Designing an antibody Fv against an IrrE N-terminal-like domain

An antibody at this site has to cover hydrophobic side chains on the target's strands while accommodating the charges and exposed backbone of neighbouring loops, where displacing water has a cost. The target was an IrrE N-terminal-like domain-containing protein from Clostridiaceae, possibly one domain of it. All structures and outcomes here were computed by a prediction model, and real binding may differ.

Target sequence: MFIEEYIQRKVKRLIKKAGTSNPEGIIKTRLKSADFKYVPLCKNINGYYIYISGKKKIIRVNSELKGAEKQFVVLHETGHCILDHRGIILLDRSNSISKLKEEYDADLFAACSFKIYNNINKFNLNNICMPEYIRSLVNKFL

Starting Fv: VH: EVQLVQSGAEVKKPGSSVKVSCKASGYTFYFPITHWVRQAPGQSLEWIGYIVAIVGLKDYNQKFKNRATLTVDNPTNTAYMELSSLRSEDTAFYYCVNWVGYLEYWGQGTLVTVSS VL: DIQLTQSPSTLSASVGDRVTITCRASESDSENLAYELTWFQQKPGKAPKLLMYAISNLQSGVPSRFSGSGSGTEFTLTISSLQPDDFATYYCQQDYSPPFSFGQGTKVEVK

Computed backbone of the complex, before any changes:
Amino acid sequence: MFIEEYIQRKVKRLIKKAGTSNPEGIIKTRLKSADFKYVPLCKNINGYYIYISGKKKIIRVNSELKGAEKQFVVLHETGHCILDHRGIILLDRSNSISKLKEEYDADLFAACSFKIYNNINKFNLNNICMPEYIRSLVNKFL
Amino acid sequence: EVQLVQSGAEVKKPGSSVKVSCKASGYTFYFPITHWVRQAPGQSLEWIGYIVAIVGLKDYNQKFKNRATLTVDNPTNTAYMELSSLRSEDTAFYYCVNWVGYLEYWGQGTLVTVSS
Amino acid sequence: DIQLTQSPSTLSASVGDRVTITCRASESDSENLAYELTWFQQKPGKAPKLLMYAISNLQSGVPSRFSGSGSGTEFTLTISSLQPDDFATYYCQQDYSPPFSFGQGTKVEVK
């Protein structure tokens, strides 16, 4: 099992260097190359990530998102940036686990980061309100 | 095969505007980043800016920020670069360049000549 | 902003010669300039043609006589045995940090 361990190490190092697990705090302190904003988007689009160059990445998150879903989407887009993904990646409002490798790896990054920020463990996982696809992904790090 | 076909050569007077088109065909993707560069005769290339077709995000080289306008028409896969307040120094070949993941596709170039 | 300076500006050579063109960046971003340096070939009246990306990776369809190397702020394009089709102008480009920039060009012409 390599990918989950790899992502977990990346996330832990990132949070340590940032001095926070807060999603927006991580972006502000560690992702200087990212142009991050909340913007109005179509209801079926949660956010997007665009690689322009090594020093310029664009992250947009749907301004209508709230709560756990907002946190997860911010962390998912942060994952694309930390994992150095290229191209244009749109995140739709699918409540299912992605089959595209880059999208799945970003989901794992988000789940690991989300778990840490919200203090989720095997004893409280089922008592915290979150979409079921997020719960399934978080469980992979417990 | 991906092809970018640009509009034809133009002759313009100082102070006017030009709008160059760049139509893409022959590819199976949907999200190019279109860059525009120019090259004065006998000179090197100069980056003007980019536009992300699907979402309309754009940015410009500061040198052109007040004179250049980049747009796209997604139904026709056509990008446009408009340059206003033309001067003789704007005489150049203008190229569109589509980035699709790790690939670059270049248009054939459009000569814009600015003379009185 | 990153400035790229090529040398020589003009190079006279014969078929069969080994040709080396250098590109020097005004600064090395400590992280990644080396991964974003690109080389183009341009013939009169034609659009630039991508030869190499990320310093040393040949674009598909480019002859193996072309090679690239470099690190830090200094990069080279080498043509191991110049062919008639290789008389052209060559440009380096950085697409790491906006504004993206190009070297001034090196013209390779018949001796």
């Amino acid at each position: 099992m390599f990918i989950e361990e790899y992502i977990q190490r990346k996330v832990k190092r990132l949070i340590k260097k940032a001095g926070t697990s807060n999603p927006e705090g991580i972006i502000k302190t560690r992702l200087k190359s990212a142009d991050f904003k909340y913007v109005p988007l179509c209801k079926n689009i949660n956010g997007y990530y665009i690689y322009i160059s090594g020093k310029k990445k664009i992250i947009r998150v749907n301004s209508e998102l709230k709560g756990a879903e907002k946190q997860f989407v911010v962390l998912h887009e942060t994952g694309h940036c930390i994992l150095d993904h290229r191209g244009i990646i749109l995140l739709d409002r699918s409540n299912s686990i992605s089959k595209l490798k880059e999208e799945y790896d970003a989901d794992l990054f988000a789940a690991c980061s989300f778990k840490i920020y919200n203090n989720i463990n095997k004893f409280n996982l089922n008592n915290i309100c979150m979409p079921e696809y997020i719960r399934s992904l978080v469980n992979k790090f417990l | 095969e991906v092809q970018l076909v640009q509009s034809g050569a133009e002759v313009k007077k100082p102070g006017s505007s030009v709008k160059v088109s760049c139509k893409a065909s022959g590819y199976t993707f949907y999200f190019p980043i279109t860059h525009w560069v120019r090259q004065a005769p006998g000179q090197s290339l100069e980056w003007i800016g980019y536009i992300v077709a699907i979402v309309g995000l754009k940015d410009y080289n500061q040198k052109f920020k007040n004179r250049a306008t980049l747009t796209v028409d997604n139904p026709t896969n056509t990008a446009y670069m408009e340059l206003s307040s033309l001067r003789s120094e704007d005489t150049a070949f203008y190229y569109c360049v589509n980035w699709v993941g790790y690939l670059e596709y270049w248009g054939q170039g459009t000569l814009v000549t600015v003379s009185s | 902003d990153i400035q790229l300076t090529q040398s020589p500006s003009t190079l006279s050579a014969s078929v069969g010669d080994r040709v080396t063109i250098t590109c020097r960046a005004s600064e090395s971003d400590s992280e990644n300039l080396a991964y974003e340096l690109t080389w183009f070939q341009q013939k009169p009246g034609k659009a630039p043609k991508l030869l190499m990306y990320a310093i040393s990776n040949l674009q598909s369809g480019v002859p193996s006589r072309f090679s690239g190397s470099g690190s830090g702020t200094e990069f080279t394009l080498t043509i191991s045995s110049l062919q008639p089709d290789d008389f052209a102008t060559y440009y380096c480009q950085q697409d790491y940090s906006p504004p993206f920039s190009f070297g001034q060009g090196t013209k390779v012409e018949v001796k």

Numbering is sequential along each chain. Antibody residues are marked heavy or light, and all others belong to the target. Each variant was made from the running best and compared with it.

The first variant, heavy Y102S with light D95T, improved predicted binding and became the running best. The CDR-H3 tyrosine had rested against target R86, whereas the serine had no steady partner at this stage. In CDR-L3, the aspartate had grazed S53, and the threonine grazed S53 and G54. Removing a bulky ring or a poorly paired charge may have helped, but the contacts did not show why.

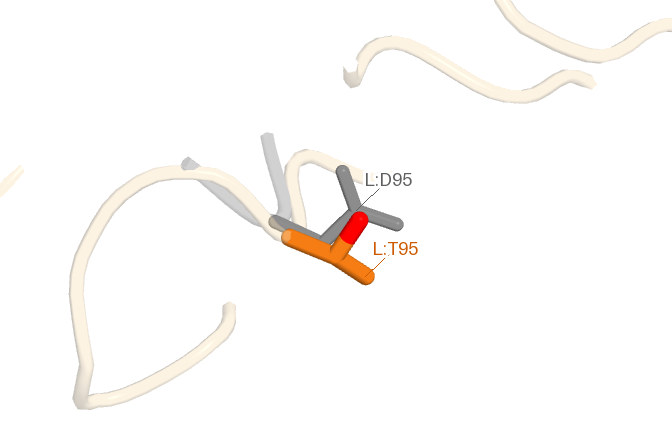
Light D95T is shown with the old side chain gray and the new one orange; target residues, blue in close-ups, are too distant to appear here. Dashes in these pictures mark polar contacts in a single prediction; the discussion ignores those that don't recur across predictions.

Heavy Y50S with light T95I/Y96N made predicted binding much weaker. In a shifted pose, light I95 lay against Y51 and R86, and light N96 kept backbone hydrogen bonds to S53 and K55. However, the serine in CDR-H2 lost the tyrosine's contact with I52. Uncovering that hydrophobic strand residue may have outweighed the gains.

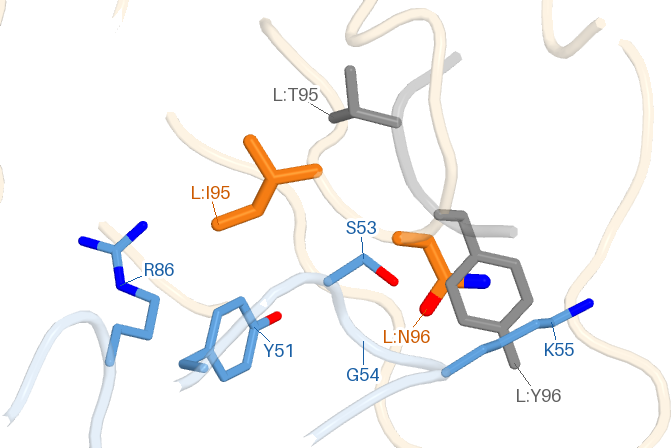
Light T95I/Y96N is shown with target Y51, S53, G54, K55 and R86.

Predicted affinity was lower with heavy I33L/Y50Q and light T95V. The pose moved, heavy L33 reached G87 as well as I88, and light V95 met Y51. The polar heavy Q50 only brushed I52, again suggesting a need for cover there, although contacts with Y48, I58 and K55 were also lost elsewhere.

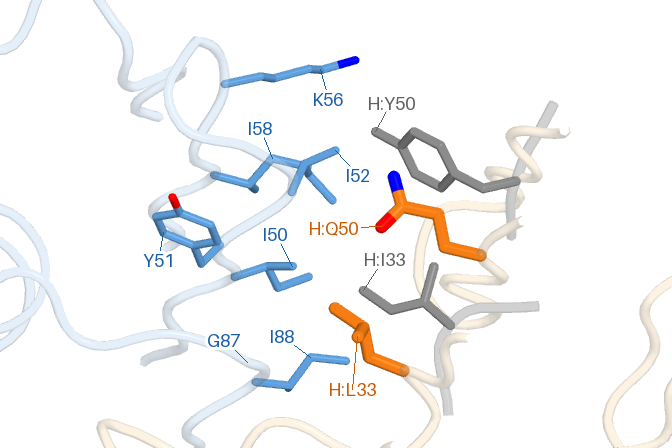
Heavy I33L/Y50Q is shown among target residues including I50, I52, G87 and I88.

Heavy F31Y with light T95G left predicted binding essentially unchanged and was not kept. Heavy residue 31 lost a marginal touch on I88, and light G95 still grazed S53. Neither original side chain seems to have contributed much in this pose.

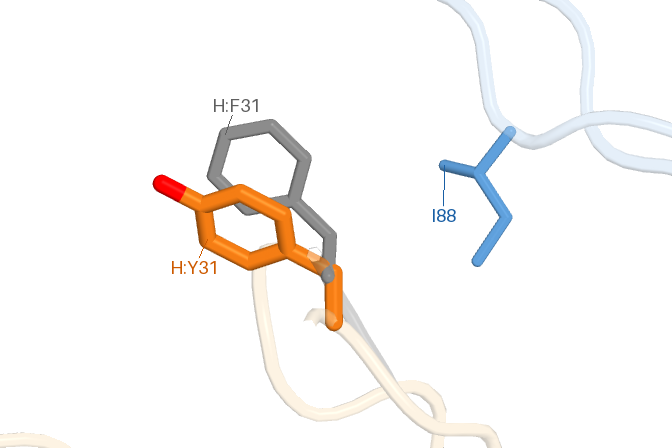
Heavy F31Y is shown beside target I88.

Heavy F31L/I33M with light D29Y reduced predicted binding. CDR-H1 gained hydrophobic contact, with heavy L31 against L90 and heavy M33 spanning I52 and I88. But light D29 had formed a salt bridge with K55 in the running best, and the tyrosine found no lasting partner. Losing that charge pair was a plausible cause.

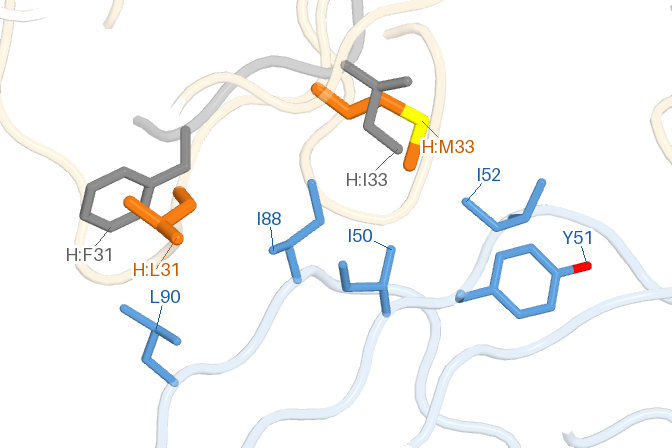
Heavy F31L/I33M is shown with target I50, Y51, I52, I88 and L90.

With heavy Y50L and light F100K, predicted affinity was far lower. The leucine still met I52 as the pose shifted. Light F100 had lain against S53, while the lysine hydrogen-bonded to the I52 backbone. That bond may have been poor compensation for bringing a charge into the interface, though losing either aromatic ring could also have mattered.

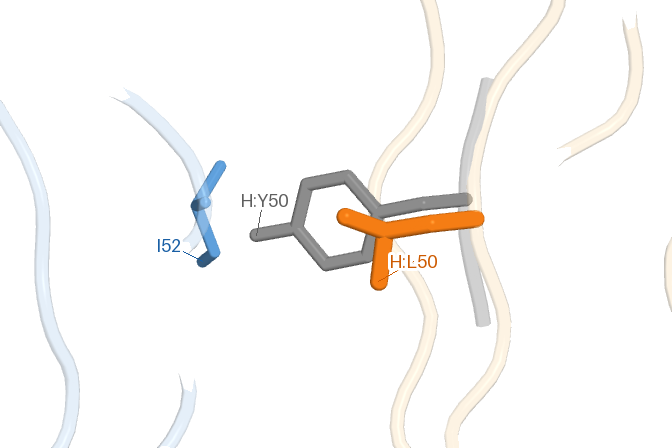
Heavy Y50L is shown near target I52, with the old binder superimposed on the new pose.

Heavy G101N with light Y96L/S97D gave stronger predicted binding, and all three changes were carried forward. Where glycine had made no stable contact, heavy N101 bonded backbone to backbone with G87 and also hydrogen-bonded to the I89 backbone. Light D97 added a salt bridge to K55, while light L96 stayed against G54 and K55 but lost the backbone bond to K55. The pose adjusted, bringing heavy I54 onto Y48 and heavy W99 onto R86. Better pairing of the loops' polar groups probably contributed, though no change was tested alone.

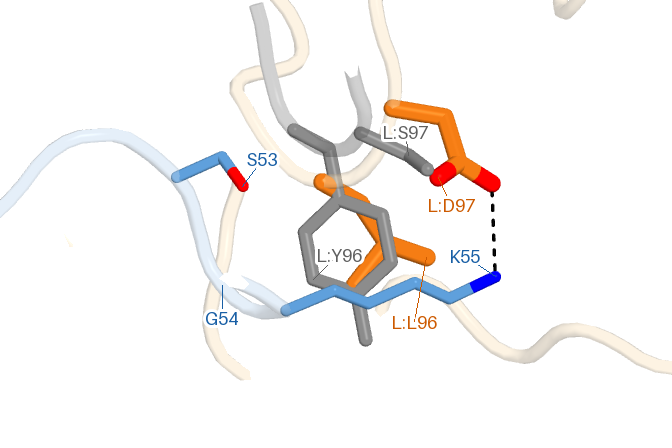
Light Y96L/S97D is shown with target S53, G54 and K55.

Predicted binding was greatly reduced by heavy Y50F/S102T with light N57I. By now heavy S102 was hydrogen-bonded to the R86 backbone and nestled against target E102. Threonine lost all of this, perhaps because its extra methyl group did not fit. Heavy F50 still covered I52, and light I57 gave up only a faint contact with D84. That made heavy S102T the leading suspect, without excluding the lost tyrosine hydroxyl.

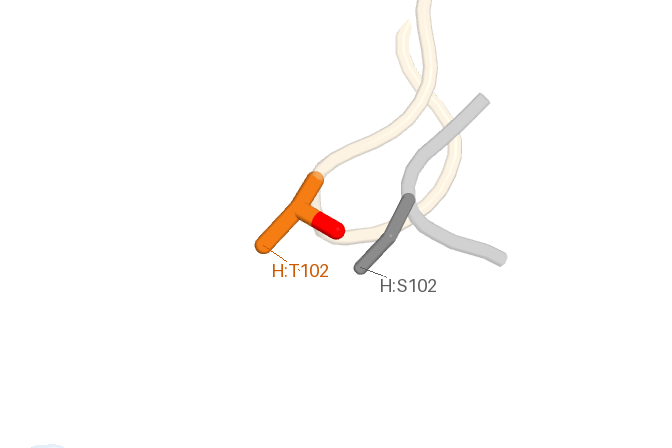
Heavy S102T is shown with the old binder overlaid on the new pose and no target residue near enough to draw.

Heavy V100T/S102T with light E36Q gave a much lower predicted affinity. The pose shifted, and neither threonine engaged the target, whereas heavy V100 had skimmed G87 and heavy S102 had held R86. Light Q36 preserved the hydrogen bond to Y51 but, being neutral, lost the glutamate's salt bridge to R86. Both chains thus loosened their hold on one arginine, a likely source of the drop.

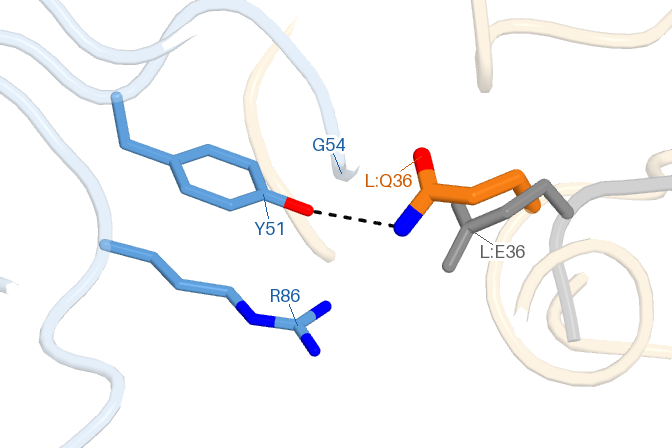
Light E36Q is shown with target Y51, G54 and R86, the old binder overlaid on the new pose.

For heavy I54T with light T95N/L96F, predicted binding was far weaker. The smaller, more polar heavy T54 lost Y48. Light T95, once marginal, had come to hydrogen-bond with Y51 and G54, and asparagine only skimmed this stretch in an altered pose. Light F96 retained the leucine's contacts, so the other two changes looked more responsible.

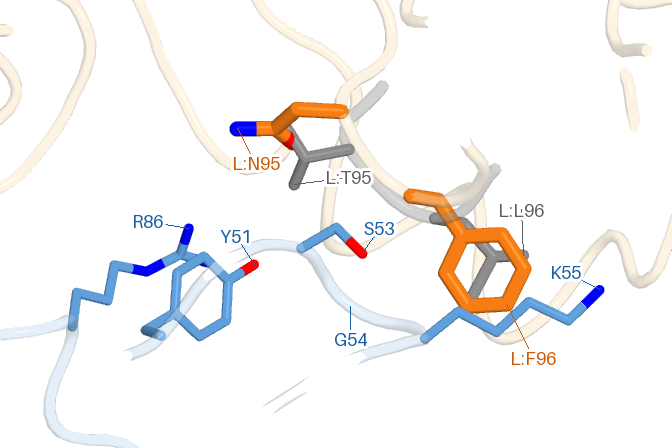
Light T95N/L96F is shown with target Y51, S53, G54, K55 and R86.

Heavy F29L/F31Y/I33V with light N57K was expected to enhance affinity and became the running best. The ring at heavy 31 moved from I89 and L91 to Y48, heavy V33 kept the contact with I52, and heavy residue 29 remained without a partner. Light K57 replaced a glancing contact with D84 by a hydrogen bond to the L83 backbone, plausibly through its longer reach. Heavy V100 also settled onto I89. The benefit could not be assigned to one change.

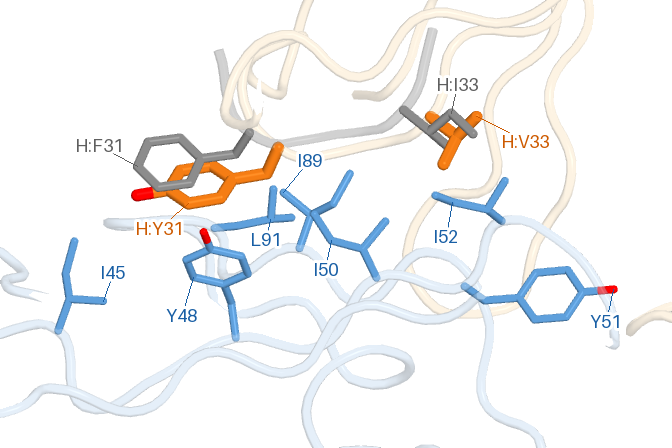
Heavy F31Y/I33V is shown among target residues including Y48, I52, I89 and L91.

Heavy Y50L/V52K sharply reduced predicted binding. The original side chains had covered target I50 and I52, but the variant could not be placed reliably, so its contacts were unknown. A lysine facing those isoleucines would probably have to shed water with no countercharge in return.

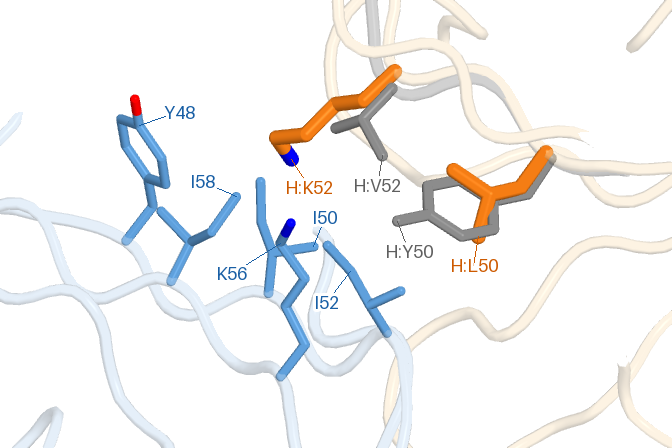
Heavy Y50L/V52K is overlaid on the earlier pose, with target Y48, I50, I52, K56 and I58.

Predicted binding was weaker with heavy H35M/N101L. Heavy residue 35 hardly reached I52 in either form. Heavy L101 leaned on target L100 but gave up the asparagine's hydrogen bonds to G87 and I89. Added packing around G87 and I88 apparently did not replace that polar recognition of the loop backbone.

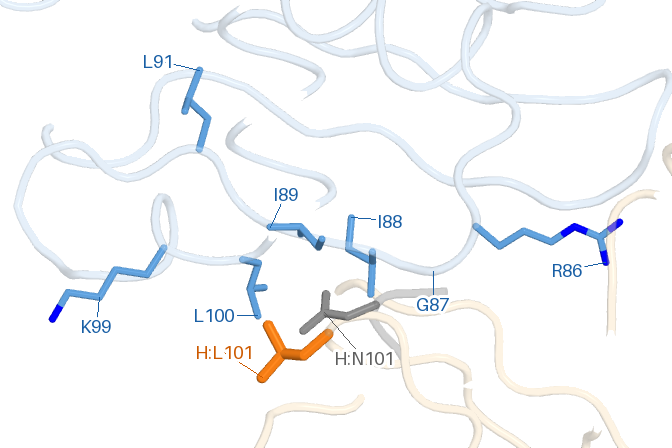
Heavy N101L is shown among target residues including G87, I88, I89 and L100.

Heavy G26S/L57A was expected to reduce affinity. Heavy residue 26 had no steady contact before or after, while the short alanine lost the leucine's contact with K56. CDR-H3 also lost packing on I89 and its backbone bond to G87, so part of the cost may have been indirect.

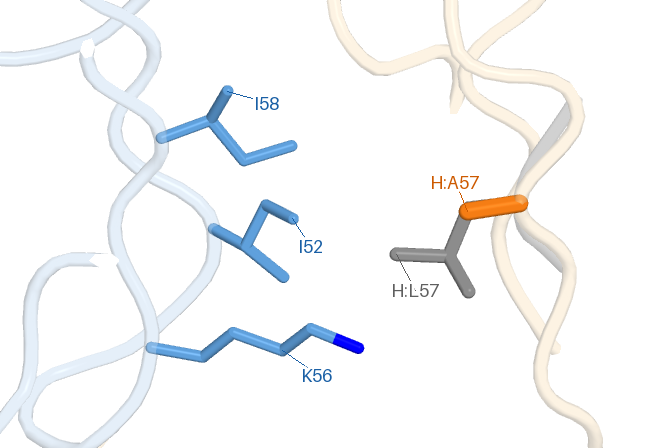
Heavy L57A is shown with target I52, K56 and I58.

Predicted affinity was higher with heavy I54L/E104Q and light Y53R, and these changes were kept. The framework tyrosine had simply rested on R86. Arginine maintained that contact and added a salt bridge and a hydrogen bond to the backbone at D84, which may have offset the like charge of nearby R86. Heavy L54 stayed on Y48, joined by heavy V55, while light K57 released L83. Heavy residue 104 had no steady contact either way, although removing its charge could have contributed.

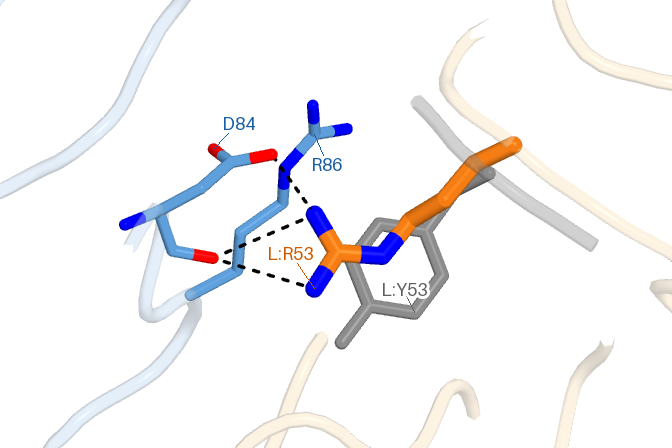
Light Y53R is shown with target D84 and R86.

Heavy L54I/L57F made no appreciable difference to predicted binding, and the running best stood. Isoleucine met Y48 as leucine had, and phenylalanine reached I58 in addition to K56. Meanwhile heavy V55 left Y48 and heavy S102 lost a hydrogen bond to R86, so gains and losses may have cancelled.

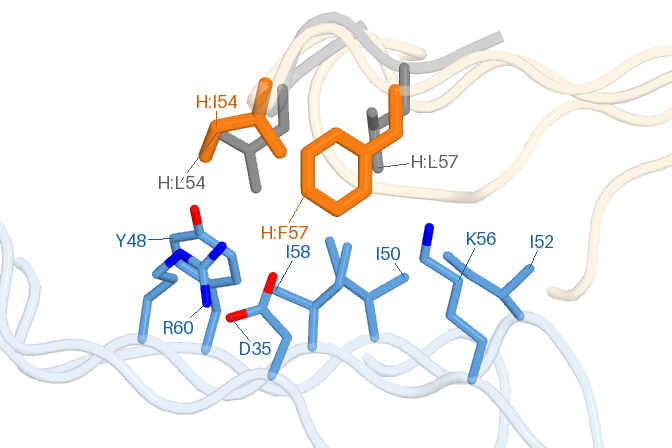
Heavy L54I/L57F is shown among target residues including Y48, K56 and I58.

Heavy Y50P with light R53Y/L96A/D97N lowered predicted affinity. Proline lost the contact with I52, light Y53 lost the salt bridge to D84, and light N97 touched K55 without pairing its charge. Light A96 made backbone bonds to G54 and K55 but lacked the leucine's packing. Any of these losses could have contributed.

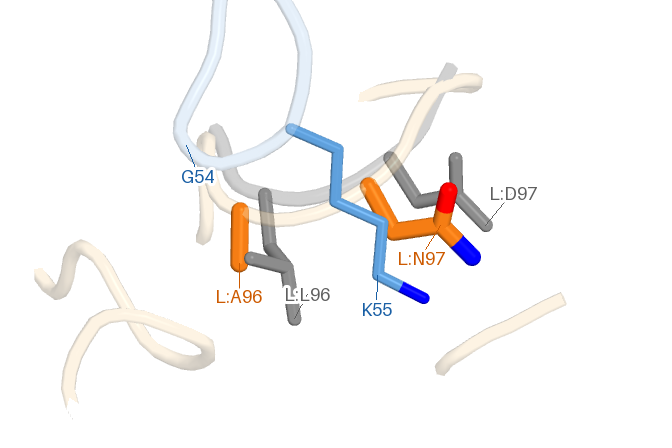
Light L96A/D97N is shown with target G54 and K55.

The best design overall was therefore the variant that introduced heavy I54L/E104Q and light Y53R. Relative to the start, it carried heavy F29L/F31Y/I33V/I54L/G101N/Y102S/E104Q and light Y53R/N57K/D95T/Y96L/S97D. Its predicted binding was far stronger than that of the starting Fv, and its interface was modelled with confidence.

Final Fv: VH: EVQLVQSGAEVKKPGSSVKVSCKASGYTLYYPVTHWVRQAPGQSLEWIGYIVALVGLKDYNQKFKNRATLTVDNPTNTAYMELSSLRSEDTAFYYCVNWVNSLQYWGQGTLVTVSS VL: DIQLTQSPSTLSASVGDRVTITCRASESDSENLAYELTWFQQKPGKAPKLLMRAISKLQSGVPSRFSGSGSGTEFTLTISSLQPDDFATYYCQQTLDPPFSFGQGTKVEVK

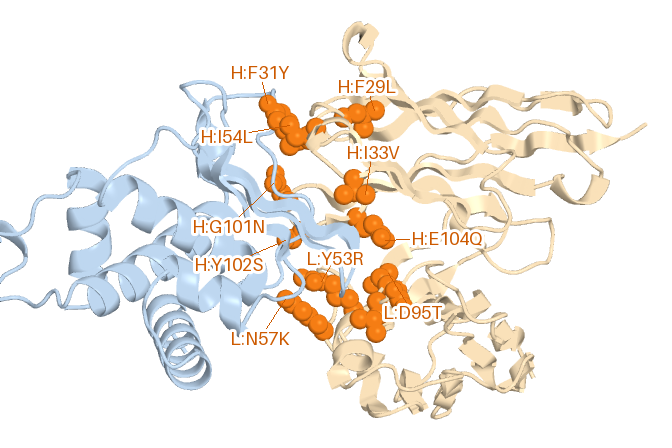
The final complex is shown with the target pale blue, the binder pale orange and the side chains that differ from the start as orange spheres.

Over the target's strands, the predictions favored hydrophobic cover: heavy Y50 and heavy V33 on I52, heavy V52 on I50, and heavy L54 and heavy V55 around Y48. Leucine or isoleucine appeared acceptable at heavy 54, as did leucine or phenylalanine at heavy 57 against K56. Every variant that replaced heavy Y50 had weaker predicted binding, although each carried other changes too.

Along the loops, they favored compact hydrogen-bonding residues and matched charges. Heavy N101 and heavy S102 engaged the backbone at R86, G87 and I89, and light T95 held Y51 and G54. The light chain supplied the salt bridges, with acids at light 36 and light 97 facing R86 and K55, and arginine at light 53 facing D84. With the caution that changes always came in groups, the predictions argued against removing those charges, putting lysine at heavy 52 or light 100, trimming heavy 57 to alanine, or using leucine at heavy 101 or threonine at heavy 102.